# Designing a minibinder against a DUF6879 protein

The target is a DUF6879 domain-containing protein from the bacterium *Pseudonocardia halophobica*, and the sequence used may represent just one domain. The site comprises two helical stretches and an adjoining loop.

Target sequence: MMGCSSSGFVESAQLVGVSALEGWLAEHCSSRLFLCTTRSDEVVLRAAASRGVPLDHLRIGGERPTTPLATSTRVRTRSVSKTRACAELGGLHEDFLLLDDAQALRLAYDDHDRLVVGFVEPEDAVNRYRLIRDVLWVAAGQADRHFLRSSSTS

Starting binder, 94 residues: SKVADELEELFKDLDPNDPDVKRAMRLVRKLRQFFIDVKNAIAINEERLKKAGGKERKKIEKLLNFLRTDGPRKAEEYRLAILALYRKVLAKQQ

The two are predicted to dock like this:
Amino acid sequence: MMGCSSSGFVESAQLVGVSALEGWLAEHCSSRLFLCTTRSDEVVLRAAASRGVPLDHLRIGGERPTTPLATSTRVRTRSVSKTRACAELGGLHEDFLLLDDAQALRLAYDDHDRLVVGFVEPEDAVNRYRLIRDVLWVAAGQADRHFLRSSSTS
Amino acid sequence: SKVADELEELFKDLDPNDPDVKRAMRLVRKLRQFFIDVKNAIAINEERLKKAGGKERKKIEKLLNFLRTDGPRKAEEYRLAILALYRKVLAKQQ
């Protein structure tokens, strides 16, 4: 069914495999990316950064990322504690990519913190990911400003 | 929580050293903590709402709607994962 979106039959869910992630981002993202992750996952971060658009990267839990990729000029990196994320969202945060503020890919990991697959979220779920981003990005920014003030005494 | 208590009860006569039973009990603990976290987040934002007006009130109302509608969805995901482990353990017995 090349090019046919058949009015009588529409696929409602879609998967993106790990090896297809860079290509999928190249095809579907045009202007900016937001990456939210609870994992130290260089595979996803590298794929997102390779798209070559501005990338906002939020890390939930762990230490603030300081790797060369996380600190590159096209990547804005923030972190928020797991405790703070749970206080803000009750544990409803997810691992995800948000493309052009309009499309979301939910990221699924195995028990060994390896990316297994991305789920293309339906359009009517995208507002959920925007809300998660809006809440946690602000919270992470508040934490960053507090950190900078505390470390200004040298 | 009543839901987490009922799920835990399913495993009470099963081998506590079975890796799948252990995994299920970790998920039950996570589900219990999840209920606490969502309830607390709702309570905090209900208090904020009493003092908020204008644009801030609308933002808080949107967040409360999210917590109240997405909370049950996430709890159901935990429940199904725990039940899947229960069925896996039962299949091993025979």

The binder's second and third helices face the target's Leu89, Gly90 and Leu92, while the third also reaches target Arg128, Leu131 and Ile132. All structures and binding outcomes here are computed; none comes from measurement. Each trial is compared with the baseline, the best design up to that point.

## The helix faces around target Gly90

Trial 1 combines D37L and G71R. Binder Asp37 rests on target Gly90, and binder Gly71 grazes target Leu92. Predicted affinity is much lower, and the variant has no reliable docking position. Replacing glycine with a long arginine may crowd the target loop, although the two effects cannot be separated.

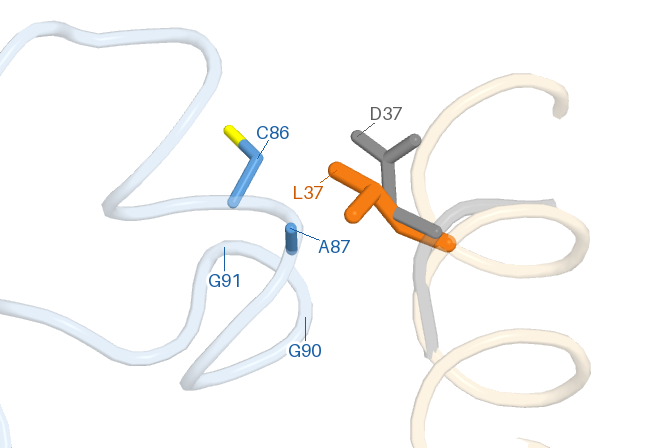
D37L laid onto the baseline pose near target Cys86, Ala87, Gly90 and Gly91, with the old side chain gray, the new one orange and target residues blue. Throughout, dashed lines are the polar contacts of just the one model drawn; the description keeps to bonds found in a majority of the models.

Trial 2 makes A41L and L63I. Binder Ala41 lightly touches target Ala87, Glu88 and Gly90, while binder Leu63 brushes target Glu88, Leu89 and Val135. The pair is computed to be strongly unfavorable, again without a dependable bound structure. There may be too little room for leucine at 41, or isoleucine may fit poorly at 63.

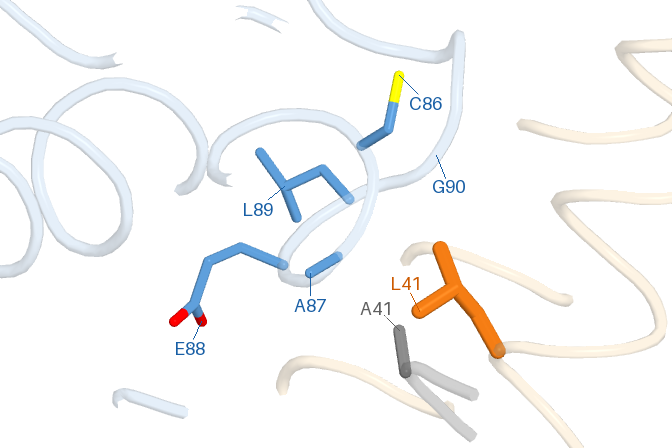
A41L beside target residues Cys86 through Gly90.

Trial 3 introduces L14A in a binder loop and N45W in the second helix. Neither original residue contacts the target consistently. The pair is predicted to strengthen binding, and both substitutions enter the baseline. Trp45 packs against target Glu88 and Val135 and hydrogen-bonds to the Glu88 backbone, whereas Ala14 makes no lasting contact. Binder Ala41 settles against target Leu89, though some contacts from binder Phe34, Lys62 and Phe66 disappear. Tryptophan, with its broad ring and hydrogen-bond donor, is the likelier contributor, but it is not tested alone.

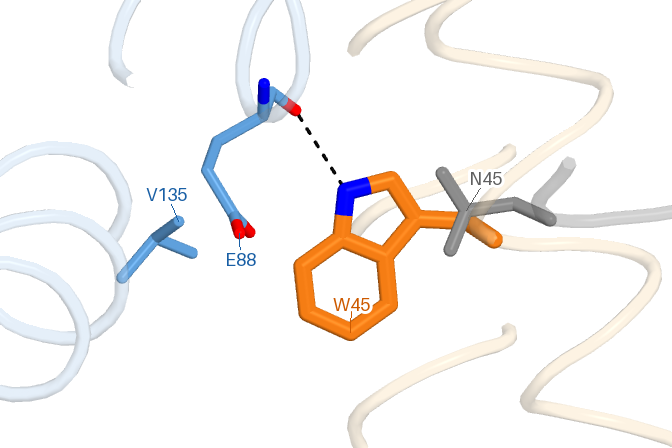
N45W with target Glu88 and Val135.

## Along the third helix and its neighbors

Trial 4 combines A41L, R73Y and L80V. Binder Ala41 lies against target Leu89, binder Arg73 forms a salt bridge with target Glu94 near the like-charged Arg128, and binder Leu80 has no stable target contact. Predicted affinity falls sharply, and no convincing complex emerges. Crowding at 41, loss of the salt bridge and valine's weak preference for helices are all possible causes.

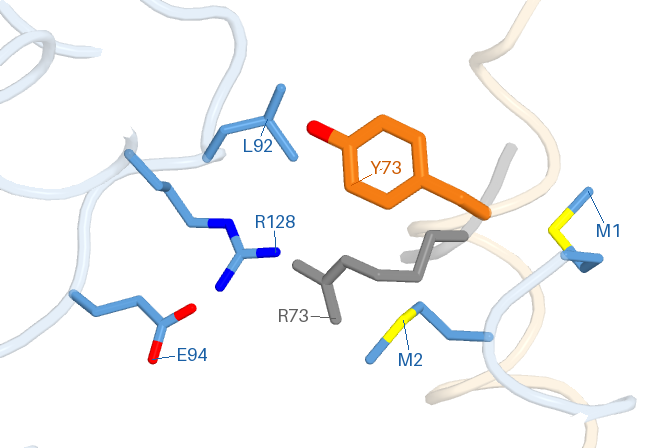
R73Y laid onto the baseline pose, with target Leu92, Glu94 and Arg128.

Trial 5 groups A41L with L67I and D70K. Binder Ala41 and Leu67 both meet target Leu89, and binder Asp70 pairs with target Arg128. The set is predicted to weaken binding greatly, leaving the binder's placement uncertain. Lysine could turn an attraction to Arg128 into repulsion. All three variants containing A41L fare badly, which casts suspicion on it without isolating it.

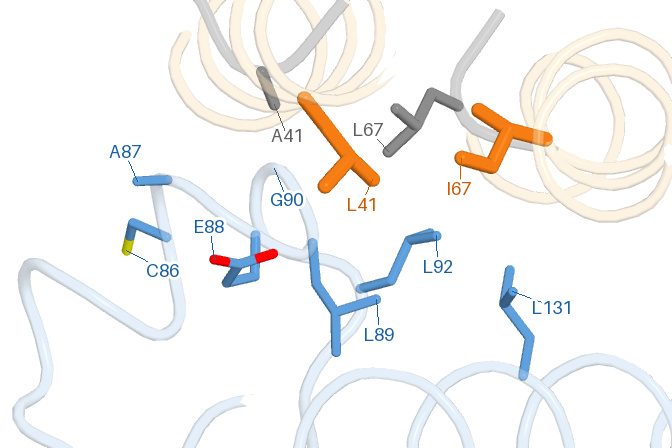
A41L and L67I around target Leu89, Gly90 and Leu92.

Trial 6 makes the single substitution L80P, at a third-helix position without steady target contact. It is computed to be highly unfavorable, with no trustworthy pose. Proline lacks a backbone amide hydrogen and tends to kink helices, so it probably distorts the scaffold that presents the binding residues.

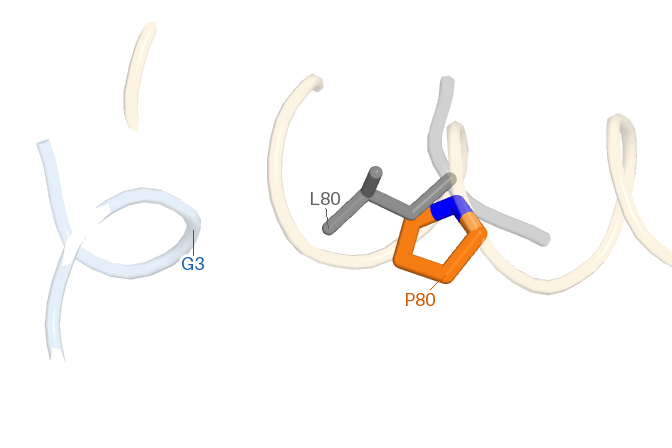
L80P laid onto the baseline pose, with target Gly3.

Trial 7 combines L31F, L67F and L80Q. Of the three binder leucines, only Leu67 reliably touches the target, at Leu89. Predicted affinity is far lower, and the complex cannot be modelled with confidence. Phenylalanine may be too bulky at 67, or the other substitutions may disturb the binder's own packing.

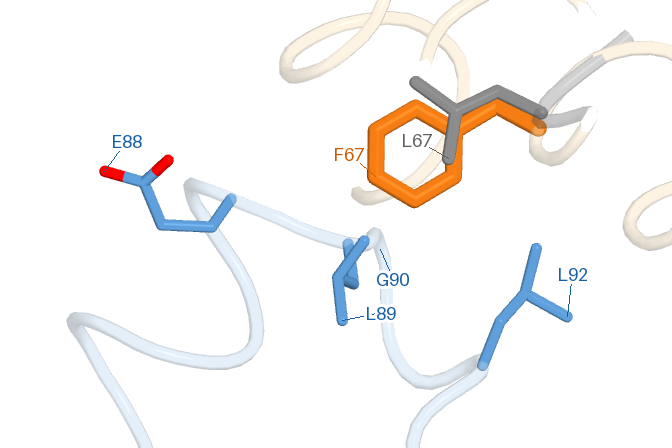
L67F laid onto the baseline pose beside target Glu88, Leu89, Gly90 and Leu92.

Trial 8 tests L63V alone. In the baseline, binder Leu63 packs against target Val135. The substitution is predicted to strengthen binding substantially and is carried forward. Val63 makes only light contacts, with target Leu89, Leu131 and Val135, but binder Phe66 regains its packing against Leu89. The shorter side chain probably lets the helix seat better on this hydrophobic patch, so trimming one residue can improve the fit of another.

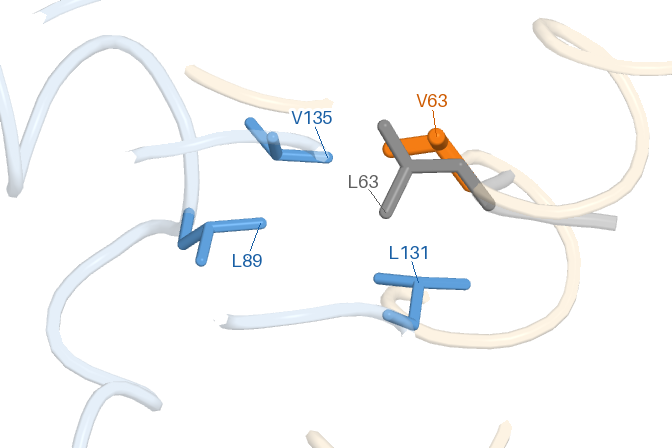
L63V among target Leu89, Leu131 and Val135.

## Contacts with target Leu92 and Arg128

Trial 9 makes D70G. Binder Asp70 packs against target Leu92 and Arg128 and forms a salt bridge with the latter. Predicted affinity is essentially unchanged, so the baseline stays. Gly70 retains only a glancing contact with Leu92. The salt bridge apparently contributes little overall, perhaps because pairing the charges barely repays the cost of displacing their water.

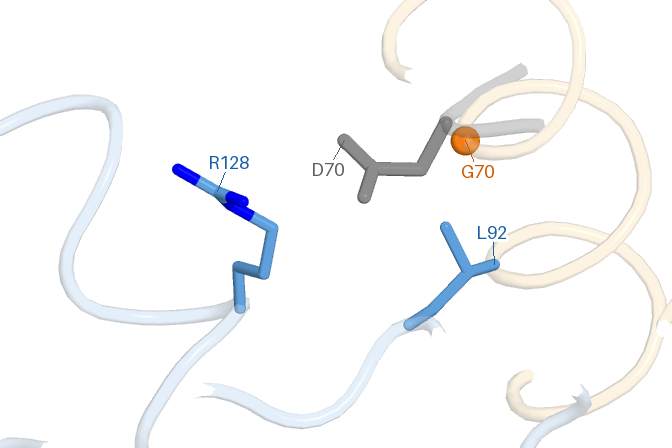
D70G with target Leu92 and Arg128.

Trial 10 pairs D70L with K74A, replacing the same aspartate and a binder lysine that lies against target Leu92. The combination is computed to be very unfavorable, and no well-defined pose results. Since glycine is tolerated at 70, losing the salt bridge is an unlikely explanation by itself. Leucine's bulk or the loss of Lys74's packing is more plausible.

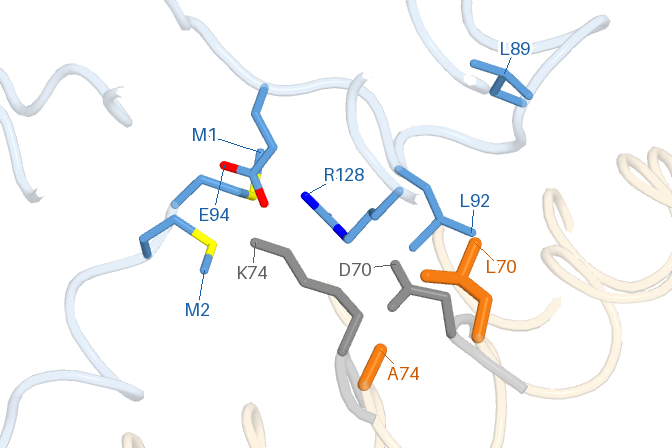
D70L and K74A laid onto the baseline pose near target Leu92, Glu94 and Arg128.

Trial 11 combines F34L, I36K and D70G. Binder Phe34 packs on target Leu92, binder Ile36 has no consistent target contact, and Asp70 still pairs with target Arg128. Predicted affinity is higher, and all three join the baseline. Leu34 skims target Gly90 and Leu92, Gly70 grazes Leu92, and Lys36 forms no steady contact. Binder Val38 now packs against Leu92, suggesting that smaller side chains let the loop nestle differently. D70G alone is neutral, so the gain probably requires at least one of the other two substitutions.

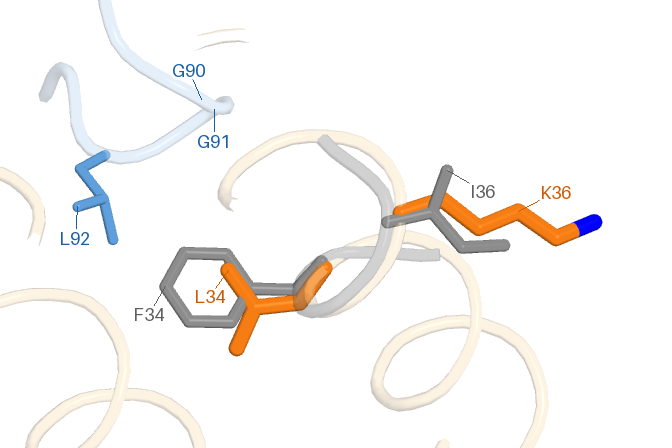
F34L and I36K, with target Gly90, Gly91 and Leu92.

## The patch between target Leu89 and Leu131

Trial 12 makes V63I and F66I. Binder Val63 now rests on target Leu131, while binder Phe66 spans target Leu89, Leu92, Arg128, Leu131 and Ile132. The pair is predicted to weaken binding markedly. Ile63 meets target Val135 instead, and Ile66 keeps only Arg128 and Leu131. A salt bridge appears between binder Arg23 and target Asp111, but it does not appear to compensate. Isoleucine probably cannot cover the surface that the aromatic ring does.

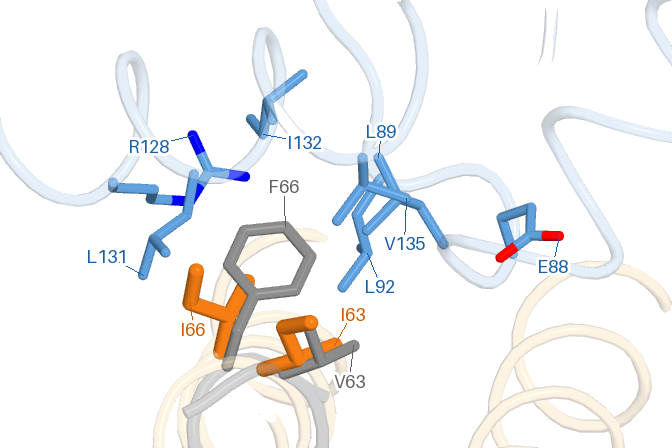
F66I and V63I among target Leu89, Leu92, Arg128, Leu131, Ile132 and Val135.

Trial 13 combines D37F, F66L and R73Q. Binder Asp37 touches target Gly90, Phe66 fills the hydrophobic patch, and binder Arg73 sits near target Arg128. Predicted affinity drops steeply. Phe37 contacts target Cys86 as well as Gly90, and Gln73 removes the like-charge pairing but makes no steady contact. Leu66 reaches only target Leu92 and Leu131, so reduced coverage at 66 is again a likely cause.

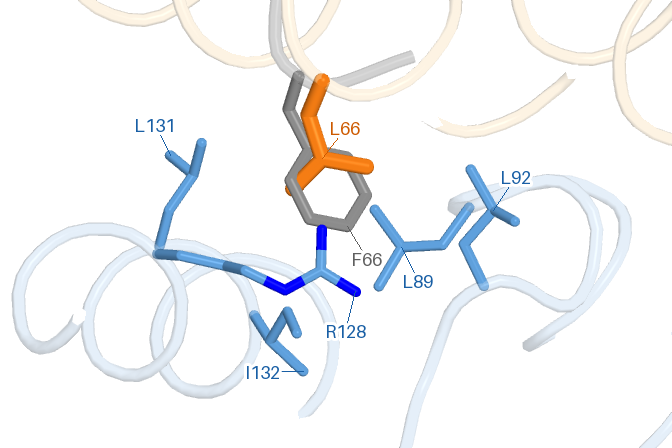
F66L with target Leu89, Leu92, Arg128, Leu131 and Ile132.

Trial 14 introduces K62R, F66Y and K74Y. Binder Lys62 brushes target Leu131, Phe66 occupies its patch, and binder Lys74 lies on target Leu92. The set is computed to be strongly unfavorable. Arg62 grazes target Leu131 and Asp134, while Tyr74 keeps the Leu92 contact and hydrogen-bonds to target Glu94. Tyr66 hydrogen-bonds to the Leu92 backbone but loses target Ile132. These contacts do not readily explain so large a decline, though a hydroxyl at 66 may be costly to bury.

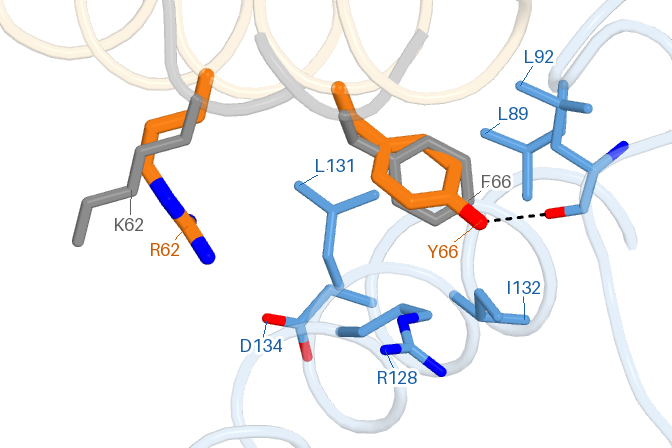
F66Y and K62R with target Leu89, Leu92, Arg128, Leu131, Ile132 and Asp134.

Trial 15 makes V63L, G71S and K74A. Binder Val63 contacts target Leu131, while binder Gly71 lightly touches target Leu92 and Lys74 packs against it. Predicted affinity is much lower. The binder shifts, Leu63 meets target Val135, and binder Trp45 loses its contact with that residue. Ser71 and Ala74 only skim Leu92. Leucine at 63 may displace the tryptophan, consistent with the preference for valine in trial 8, although the other substitutions could contribute.

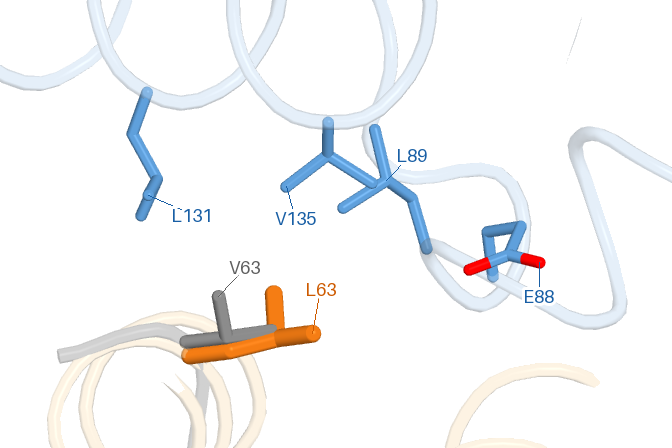
V63L beside target Glu88, Leu89, Leu131 and Val135.

Trial 16 tests L67I, where binder Leu67 packs on target Leu89. The substitution is computed to be about neutral and is not retained. Ile67 touches both Leu89 and Leu92, and binder Trp45 gains packing on target Glu88, but binder Val38 loses Leu92. The gains and loss may cancel. This tolerance suggests that L67I was not the main problem in trial 5, though the baseline differs.

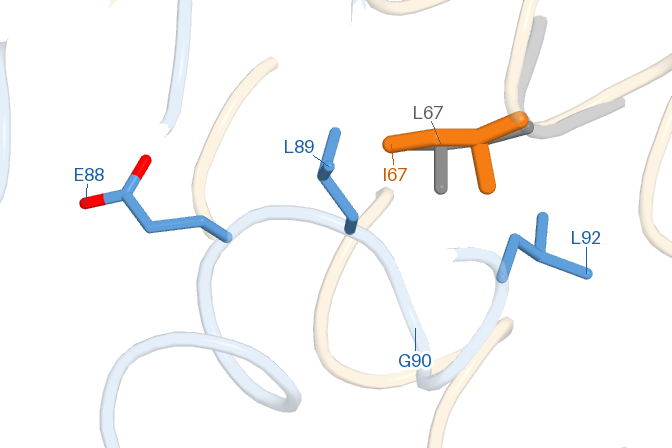
L67I with target Glu88, Leu89, Gly90 and Leu92.

## What the target wants from a binder

The best design comes from trial 11 and carries L14A, F34L, I36K, N45W, L63V and D70G. Its interface is modelled with confidence, and its predicted affinity is far higher than that of the starting binder.

Final sequence: SKVADELEELFKDADPNDPDVKRAMRLVRKLRQLFKDVKNAIAIWEERLKKAGGKERKKIEKVLNFLRTGGPRKAEEYRLAILALYRKVLAKQQ

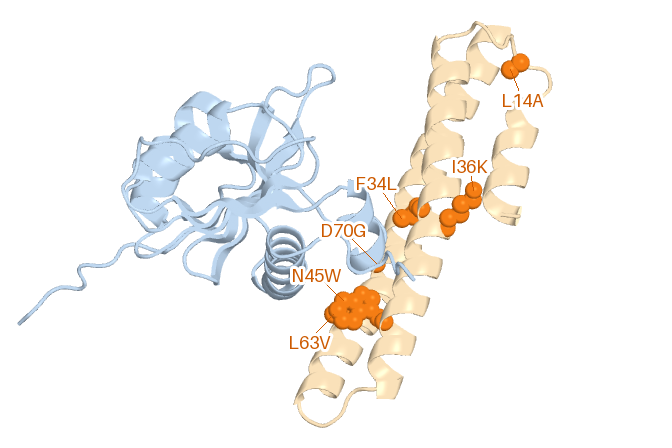
The final complex, with the target pale blue, the binder pale orange and side chains that differ from the start shown as orange spheres.

The predictions favor a closely fitted, largely hydrophobic interface. Binder Phe66 bridges target Leu89, Leu92, Arg128, Leu131 and Ile132, and every variant replacing it fares much worse, though always alongside other changes. Position 63 prefers a compact valine against target Leu131, while 67 accepts leucine or isoleucine against Leu89. Tryptophan suits position 45, reaching target Val135 and the Glu88 backbone. Nearby, binder Ile44 meets target Ala87 and binder Arg48 forms a salt bridge with Glu88.

Around the target's Gly90 and Leu92, the favored design keeps binder Asp37, Val38 and the long side chain of Lys74, with leucine at 34. The salt bridge from position 70 is dispensable. The predictions argue against proline at 80 within the third helix and, less certainly because the substitutions come in groups, against bulkier side chains at 37, 41, 67, 70 and 71.